# Changes to a minibinder against a Bacillota phenylacetic acid degradation protein

A phenylalanine on a β-strand marked the binding site of the target, a phenylacetic acid degradation protein from Bacillota. Isoleucines and polar residues surrounded it, facing the strands of a 92-residue minibinder. All structures and effects described here were computed by a prediction model, and none was measured.

Target sequence: MGEKSMDYTQLAKDCFYKDIFAVETTGVRIEEARPNYSRCSLKIDERHFNVSGNVMGGAIFTLADYAFGVAVNTGDPSSVSLSSTINFIRPTKGPVLYAEAKCIKRGRSITFFDVTVTDDDGNIIATVIANGFRKQ

Starting binder: SLLDVDGVEVVSAEVVADDPDDLGIQATVTDPDGRQYAIVLWNNDDGRFPVHIQPLSAAVPPSTQQITEEEAESLAERLREVAREQRERARQ

Here is the predicted structure of the unmutated complex.
Amino acid sequence: MGEKSMDYTQLAKDCFYKDIFAVETTGVRIEEARPNYSRCSLKIDERHFNVSGNVMGGAIFTLADYAFGVAVNTGDPSSVSLSSTINFIRPTKGPVLYAEAKCIKRGRSITFFDVTVTDDDGNIIATVIANGFRKQ
Amino acid sequence: SLLDVDGVEVVSAEVVADDPDDLGIQATVTDPDGRQYAIVLWNNDDGRFPVHIQPLSAAVPPSTQQITEEEAESLAERLREVAREQRERARQ
Repeated sequence: MGEKSMDYTQLAKDCFYKDIFAVETTGVRIEEARPNYSRCSLKIDERHFNVSGNVMGGAIFTLADYAFGVAVNTGDPSSVSLSSTINFIRPTKGPVLYAEAKCIKRGRSITFFDVTVTDDDGNIIATVIANGFRKQ
Repeated sequence: SLLDVDGVEVVSAEVVADDPDDLGIQATVTDPDGRQYAIVLWNNDDGRFPVHIQPLSAAVPPSTQQITEEEAESLAERLREVAREQRERARQ
């Protein structure tokens, strides 16, 4: 219990639950959040597979992008995505994927975040460098 | 582990912020052994020059490496040149 400090994980859940495409359509969930950090999860089911039986790249990106949005916006003024570059390292069938977003740099206007997507064994599935634009 | 930034070949680059106090350049580079990395070069006010490194050809977590001012200047110039060339090709 974080009674003496802000419960950023609950705050993020309350703030970001209306991202319907990520939360309801795709199924992304917040596991942990604080300023400049998040960890999110996605339980894989038949909605997420491509015709080859692997998780679609778009689902992996949605998980990573949501994790970025939570990390960059928790406890700080609103930021919008500027650009993101994803590299797909390893195909996956799940059953659960995790995205961990960490701040590389918060510049005056531009932020840089690293997002690593792993499976439940810790294998790296994808990596992302995400840039945000902060409104002053 | 340490990346020799003077020895990499730049595959692609994008200048995301190019203010004297707010440098941010991201790139994909290849080392002499053919391993690829996604990198971010930025500056700090304290005279340090960090490079964020994501290995792309191995399942290794990202890391940050400090490089010298001379290495950072040389790397930044090469990254800017590639970014300019990529913009020029896009005009065709």

Every change was made in the binder. Each mutant was built on and compared with the running best, initially the starting design.

## 1. D46E/I67V

Binder loop residues D46 and I67 had no steady contact with the target. The mutant was predicted to bind about as well as the start and was not kept. E46 and V67 also made no lasting contact, as might be expected of conservative changes outside the interface.

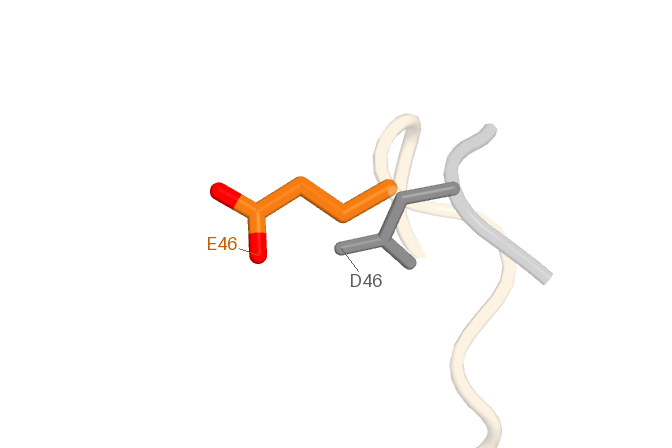
D46E, with no target residue near enough to draw; close-ups show old side chains in gray, new ones in orange and target residues in blue. Each close-up shows one of several predicted models, with close polar atoms joined by dashes; a bond that most other predictions lack is treated as absent in the text.

## 2. D19E/D22Q

D19, on strand 1, formed a salt bridge with target R108. D22, on strand 2, paired with target K105, lay against G107 and hydrogen-bonded to the R108 backbone. Predicted binding was essentially unchanged, and the start remained the running best.

E19 retained its salt bridge. Neutral Q22 lost the K105 pairing but hydrogen-bonded along target residues R108 to I110. Binder D21 also engaged R108, and binder Q26 reached target T85, so gains may have offset the loss.

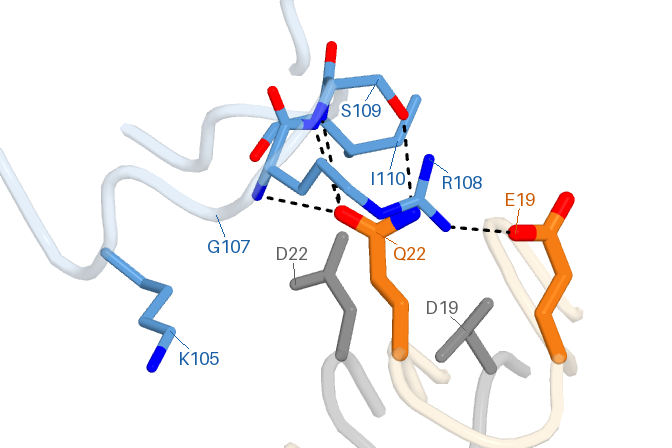
D22Q and D19E with target K105, G107, R108, S109 and I110.

## 3. V16I/W42Y/E69P

V16, on strand 1, rested against target F112 and N131, and W42, on strand 3, against target I104 and K105. Helix residue E69 made no steady contact. The mutant was predicted to bind better and became the running best.

I16 contacted target I110 and F112, Y42 kept the tryptophan's partners, and P69 remained outside the interface. Binder H52 gained a hydrogen bond to target D114. Improved hydrophobic fit at position 16 was plausible, but no change was tested alone.

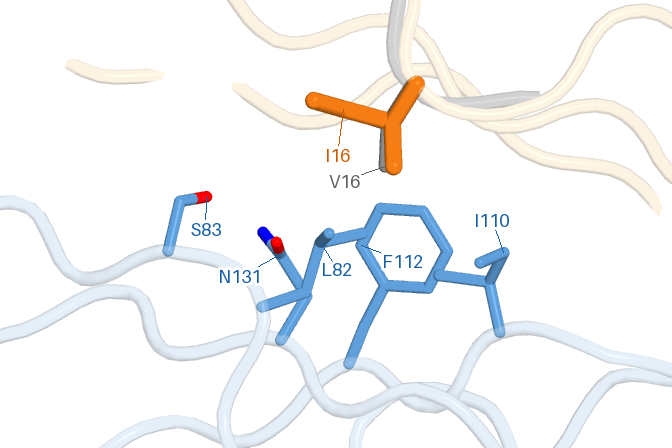
V16I with target L82, S83, I110, F112 and N131.

## 4. I16F/D21E/Y42R

I16 lay against target I110 and F112, loop residue D21 grazed target R108, and Y42 covered target I104 and K105. The changes were predicted to diminish binding sharply and were dropped. No reliable complex emerged. One possible cause was Y42R, which replaced an aromatic ring with a positive charge beside the target's lysine.

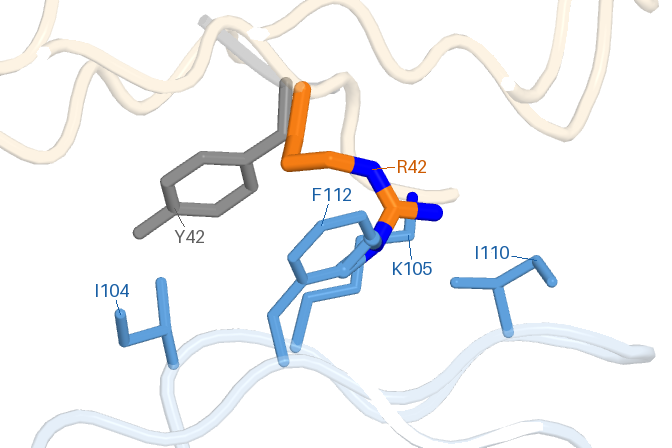
Y42R with target I104, K105, I110 and F112.

## 5. D19E/A59G

D19 formed its salt bridge with target R108, while loop residue A59 only brushed target I124. This pair was predicted to boost binding and was carried forward. E19 now made only slight contact with R108, and G59 remained marginal to I124. The contacts did not explain the gain.

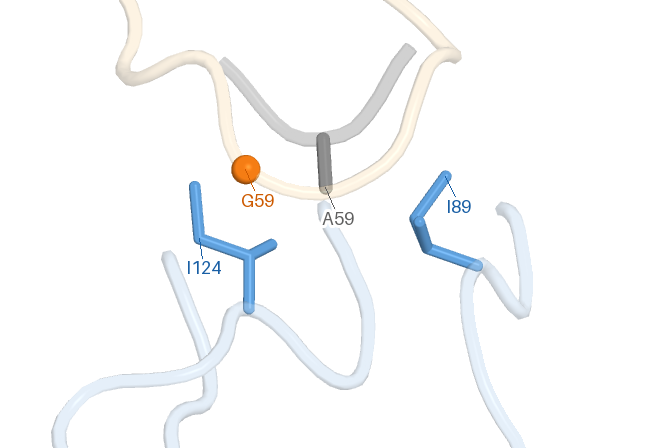
A59G with target I89 and I124.

## 6. V40A/H52A/V60E

V40, on strand 3, sat against target F112 and I129. H52, on strand 4, contacted target I104 and hydrogen-bonded to D114, while loop residue V60 skimmed target I124. The mutant was predicted to bind far worse and was discarded. Its placement was uncertain, but the alanines probably left gaps at the hydrophobic center, and A52 had no side-chain donor for D114.

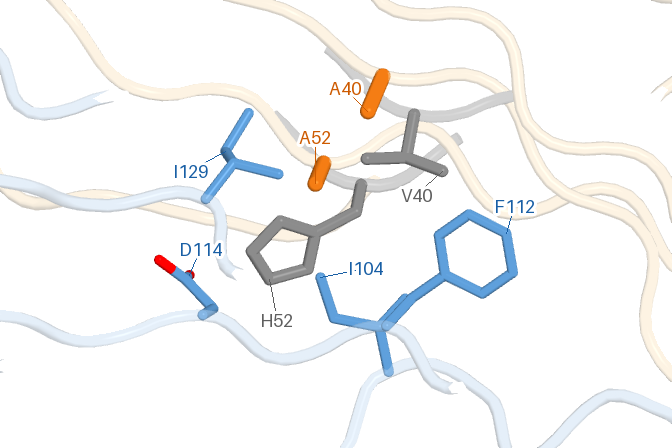
H52A and V40A with target I104, F112, D114 and I129.

## 7. Q26M/A38L

Q26, on strand 2, hydrogen-bonded to target N131, and A38, on strand 3, lightly touched target I129. Much worse binding was predicted, so the running best stood.

M26 packed against target F112 and I129, and L38 against target T85 and I129. The added nonpolar contact apparently failed to compensate for losing the hydrogen bond to N131, although crowding by the leucine could also have contributed.

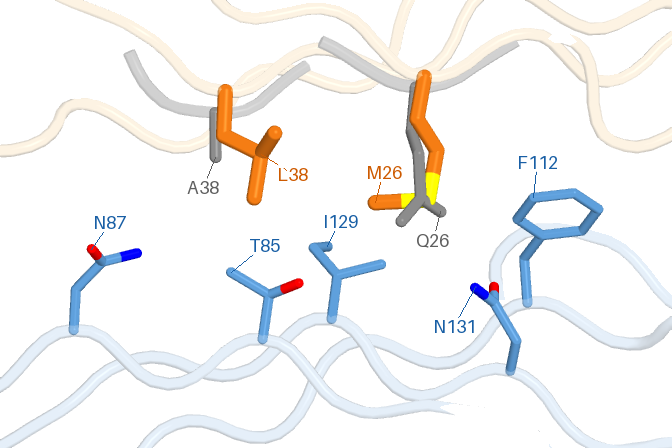
Q26M and A38L with target T85, N87, F112, I129 and N131.

## 8. V40T/H52Q/Q54L

V40 contacted target F112 and I129, and H52 and its strand 4 neighbor Q54 both hydrogen-bonded to target D114. Q54 also bonded to the backbone of target V128 and lay against T127 and I129. The changes were predicted to diminish binding greatly and were set aside.

The model could not place the binder confidently. Leucine could not reproduce the glutamine's hydrogen bonds, and threonine put a hydroxyl into a nonpolar contact; either might have been costly.

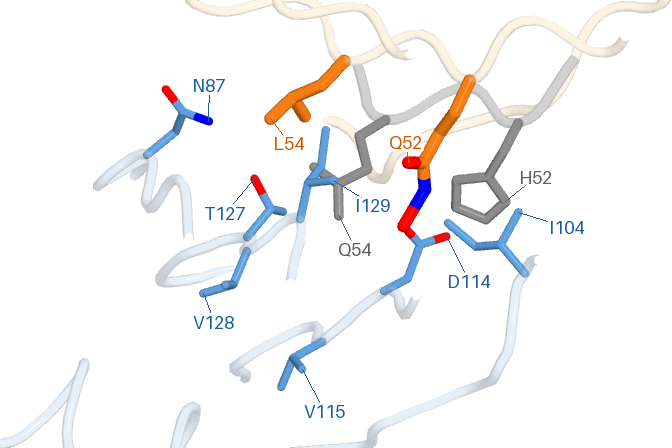
Q54L and H52Q with target residues including I104, D114, T127, V128 and I129.

## 9. V40L/Y42E/Q54L/A58N

V40 and Y42 covered target F112, I129, I104 and K105, while Q54 linked target D114 to the V128 backbone. Loop residue A58 grazed target I89. The mutant was predicted to bind much worse and was not retained. No dependable pose was found. Losing both the ring at 42 and the amide at 54 was a likely cause, leaving the effect of L40 unresolved.

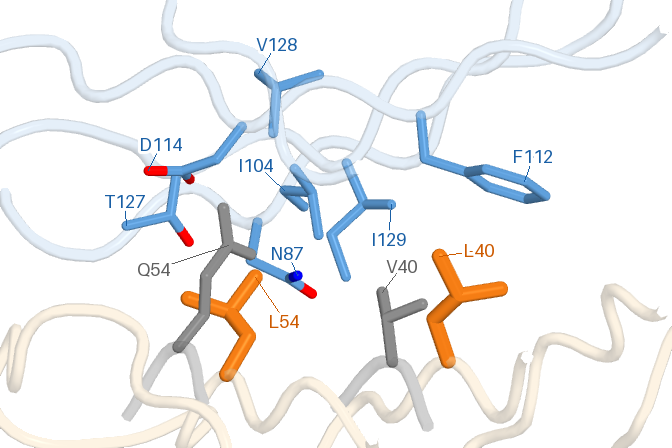
Q54L and V40L with target residues including F112, D114, V128 and I129.

## 10. Y42D/P61I

Y42 rested on target I104 and K105, and loop residue P61 made slight contact with target I124. Predicted binding diminished steeply, and the pair was rejected. The binding mode was unresolved. Substituting either charge at 42 had now accompanied large losses, suggesting that the site favored a ring against the isoleucine and the lysine's hydrocarbon stem.

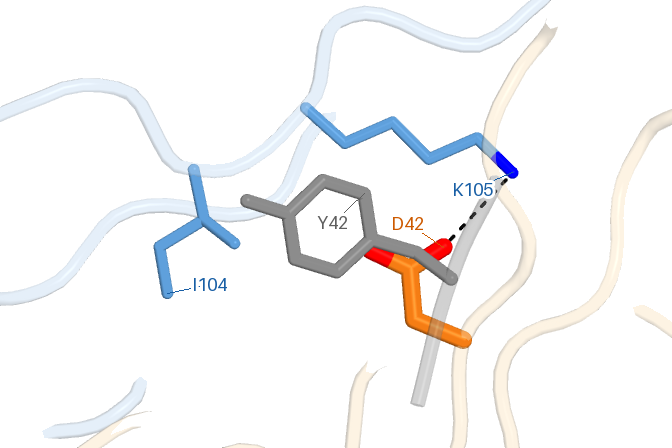
Y42D with target I104 and K105.

## 11. I16M/Q26P

I16 contacted target I110 and F112, and Q26 supplied the hydrogen bond to target N131. The mutant was predicted to bind far worse than the running best and was dropped. It yielded no trustworthy pose. Proline removed the side-chain amide and, lacking a backbone NH, may have disrupted strand 2; the methionine's role could not be separated.

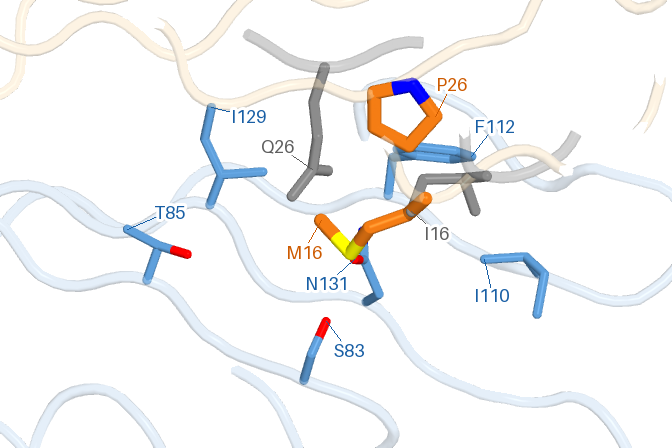
I16M and Q26P, laid onto the earlier design's pose, with target residues including I110, F112 and N131.

## 12. V40M/Q54I

V40 lay against target F112 and I129, while Q54 hydrogen-bonded to target D114 and the V128 backbone. These changes were predicted to diminish binding severely and were not kept. The complex was again poorly defined. Isoleucine, like leucine, would have left the glutamine's polar partners unserved, and methionine may have been too long for the valine's space.

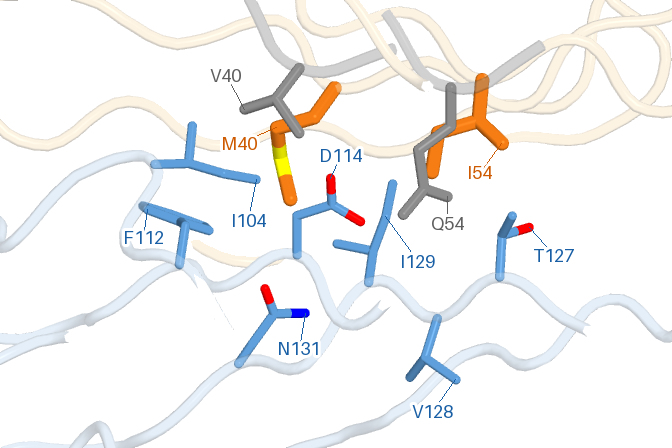
Q54I and V40M with target residues including F112, D114, V128 and I129.

## 13. G24W/Q26F

On strand 2, G24 only just reached target F112, and Q26 bonded to target N131. Far worse binding was predicted, leaving the running best in place. No confident arrangement was obtained. The bulky rings may have overfilled the space beside F112, and phenylalanine could not replace the glutamine's hydrogen bond.

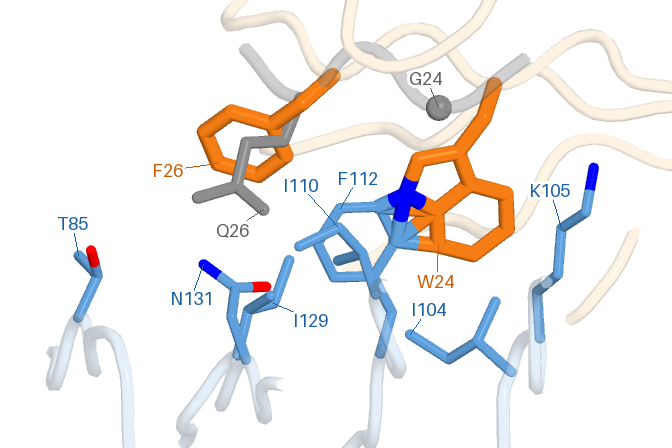
G24W and Q26F with target residues including I110, F112, I129 and N131.

## 14. Q36R/N44D

Q36 and N44, both on strand 3, had no steady target contact. The mutant was predicted to bind better and became the running best. Neither R36 nor D44 engaged the target consistently, so direct contacts offered no explanation.

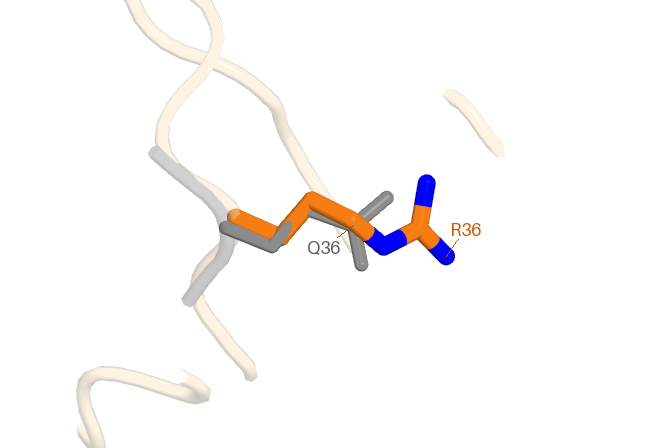
Q36R, with no target residue near enough to draw.

## 15. D22E/H52I/G59F

D22 formed salt bridges with target K105 and R108, H52 contacted target I104 and bonded to D114, and G59 brushed target I89 and I124. The mutant was predicted to bind much worse and was discarded.

The binder shifted. E22 touched R108 and hydrogen-bonded to target S109 but formed no salt bridge. I52 met target I104 and F112 instead of D114, and F59 packed against I89 and I124. Binder L23 lost its backbone bond to K105, and V40 left target I129. New contacts, including binder Q26 with target S83, apparently did not make up for the lost anchors.

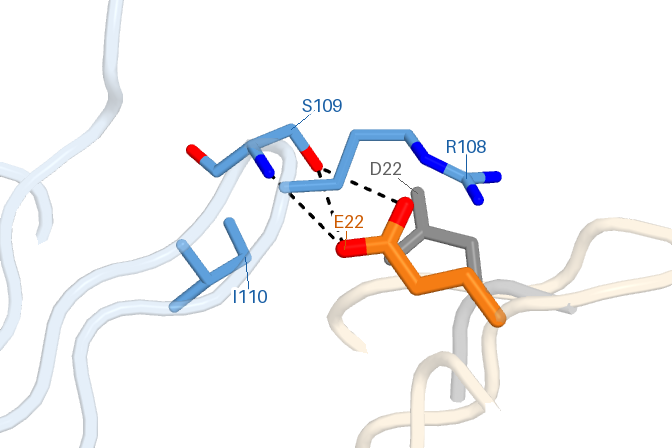
D22E with target R108, S109 and I110, the old binder laid onto the new pose.

## 16. D6S/I16F/P50H/S57Q

I16 lay against target I110 and F112, whereas loop residues D6 and S57 and strand 4 residue P50 made no steady contact. The changes were predicted to boost binding and were kept.

F16 extended across target L82, I110, F112 and N131. Q57 grazed target I89, and S6 and H50 stayed outside the interface. Binder L23 lost its backbone bond to target K105, and Q26 its contact with F112. The ring's broader coverage was a likely, though unisolated, contributor. Its tolerance here pointed to the other changes in mutant 4, particularly Y42R, as the cause of that loss.

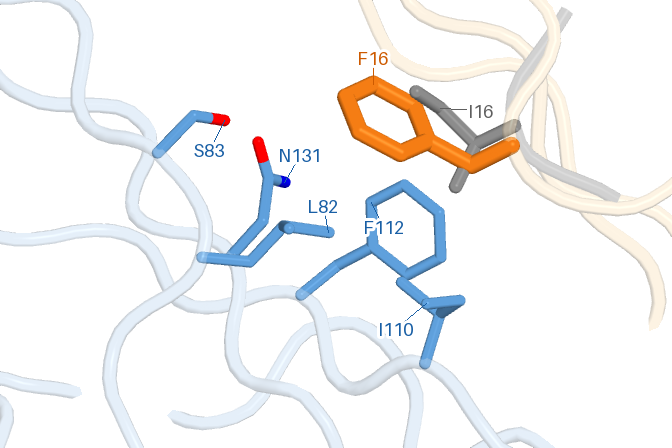
I16F with target L82, S83, I110, F112 and N131.

## The resulting design and the target's preferences

Mutant 16 was the overall best, combining D6S/V16F/D19E/Q36R/W42Y/N44D/P50H/S57Q/A59G/E69P. It was predicted to bind far better than the start, with a confidently modelled interface.

Final binder: SLLDVSGVEVVSAEVFADEPDDLGIQATVTDPDGRRYAIVLYNDDDGRFHVHIQPLQAGVPPSTQQITPEEAESLAERLREVAREQRERARQ

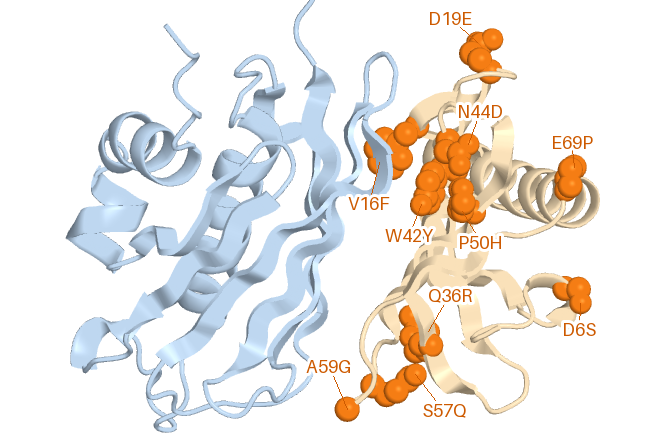
The final complex, with the target pale blue, the binder pale orange and side chains differing from the start as orange spheres.

The predictions favored a hydrophobic center with polar anchors, although every mutant combined changes. Binder position 16 suited isoleucine or phenylalanine against target I110 and F112, position 40 a valine against F112 and I129, and position 42 an aromatic ring against I104 and K105.

Around that center, the best design kept Q26 for target N131, H52 and Q54 for target D114, and Q54 also for the V128 backbone. Binder D21 and D22 paired with target R108, and D22 and N43 engaged K105, though a mutant with glutamine at 22 was tolerated.

The predictions argued against charge at 42, replacing V40, and exchanging the hydrogen-bonding side chains at 26, 52 or 54 for nonpolar ones. Added bulk at 24 or 38 was also suspect, though tested only alongside the loss of Q26.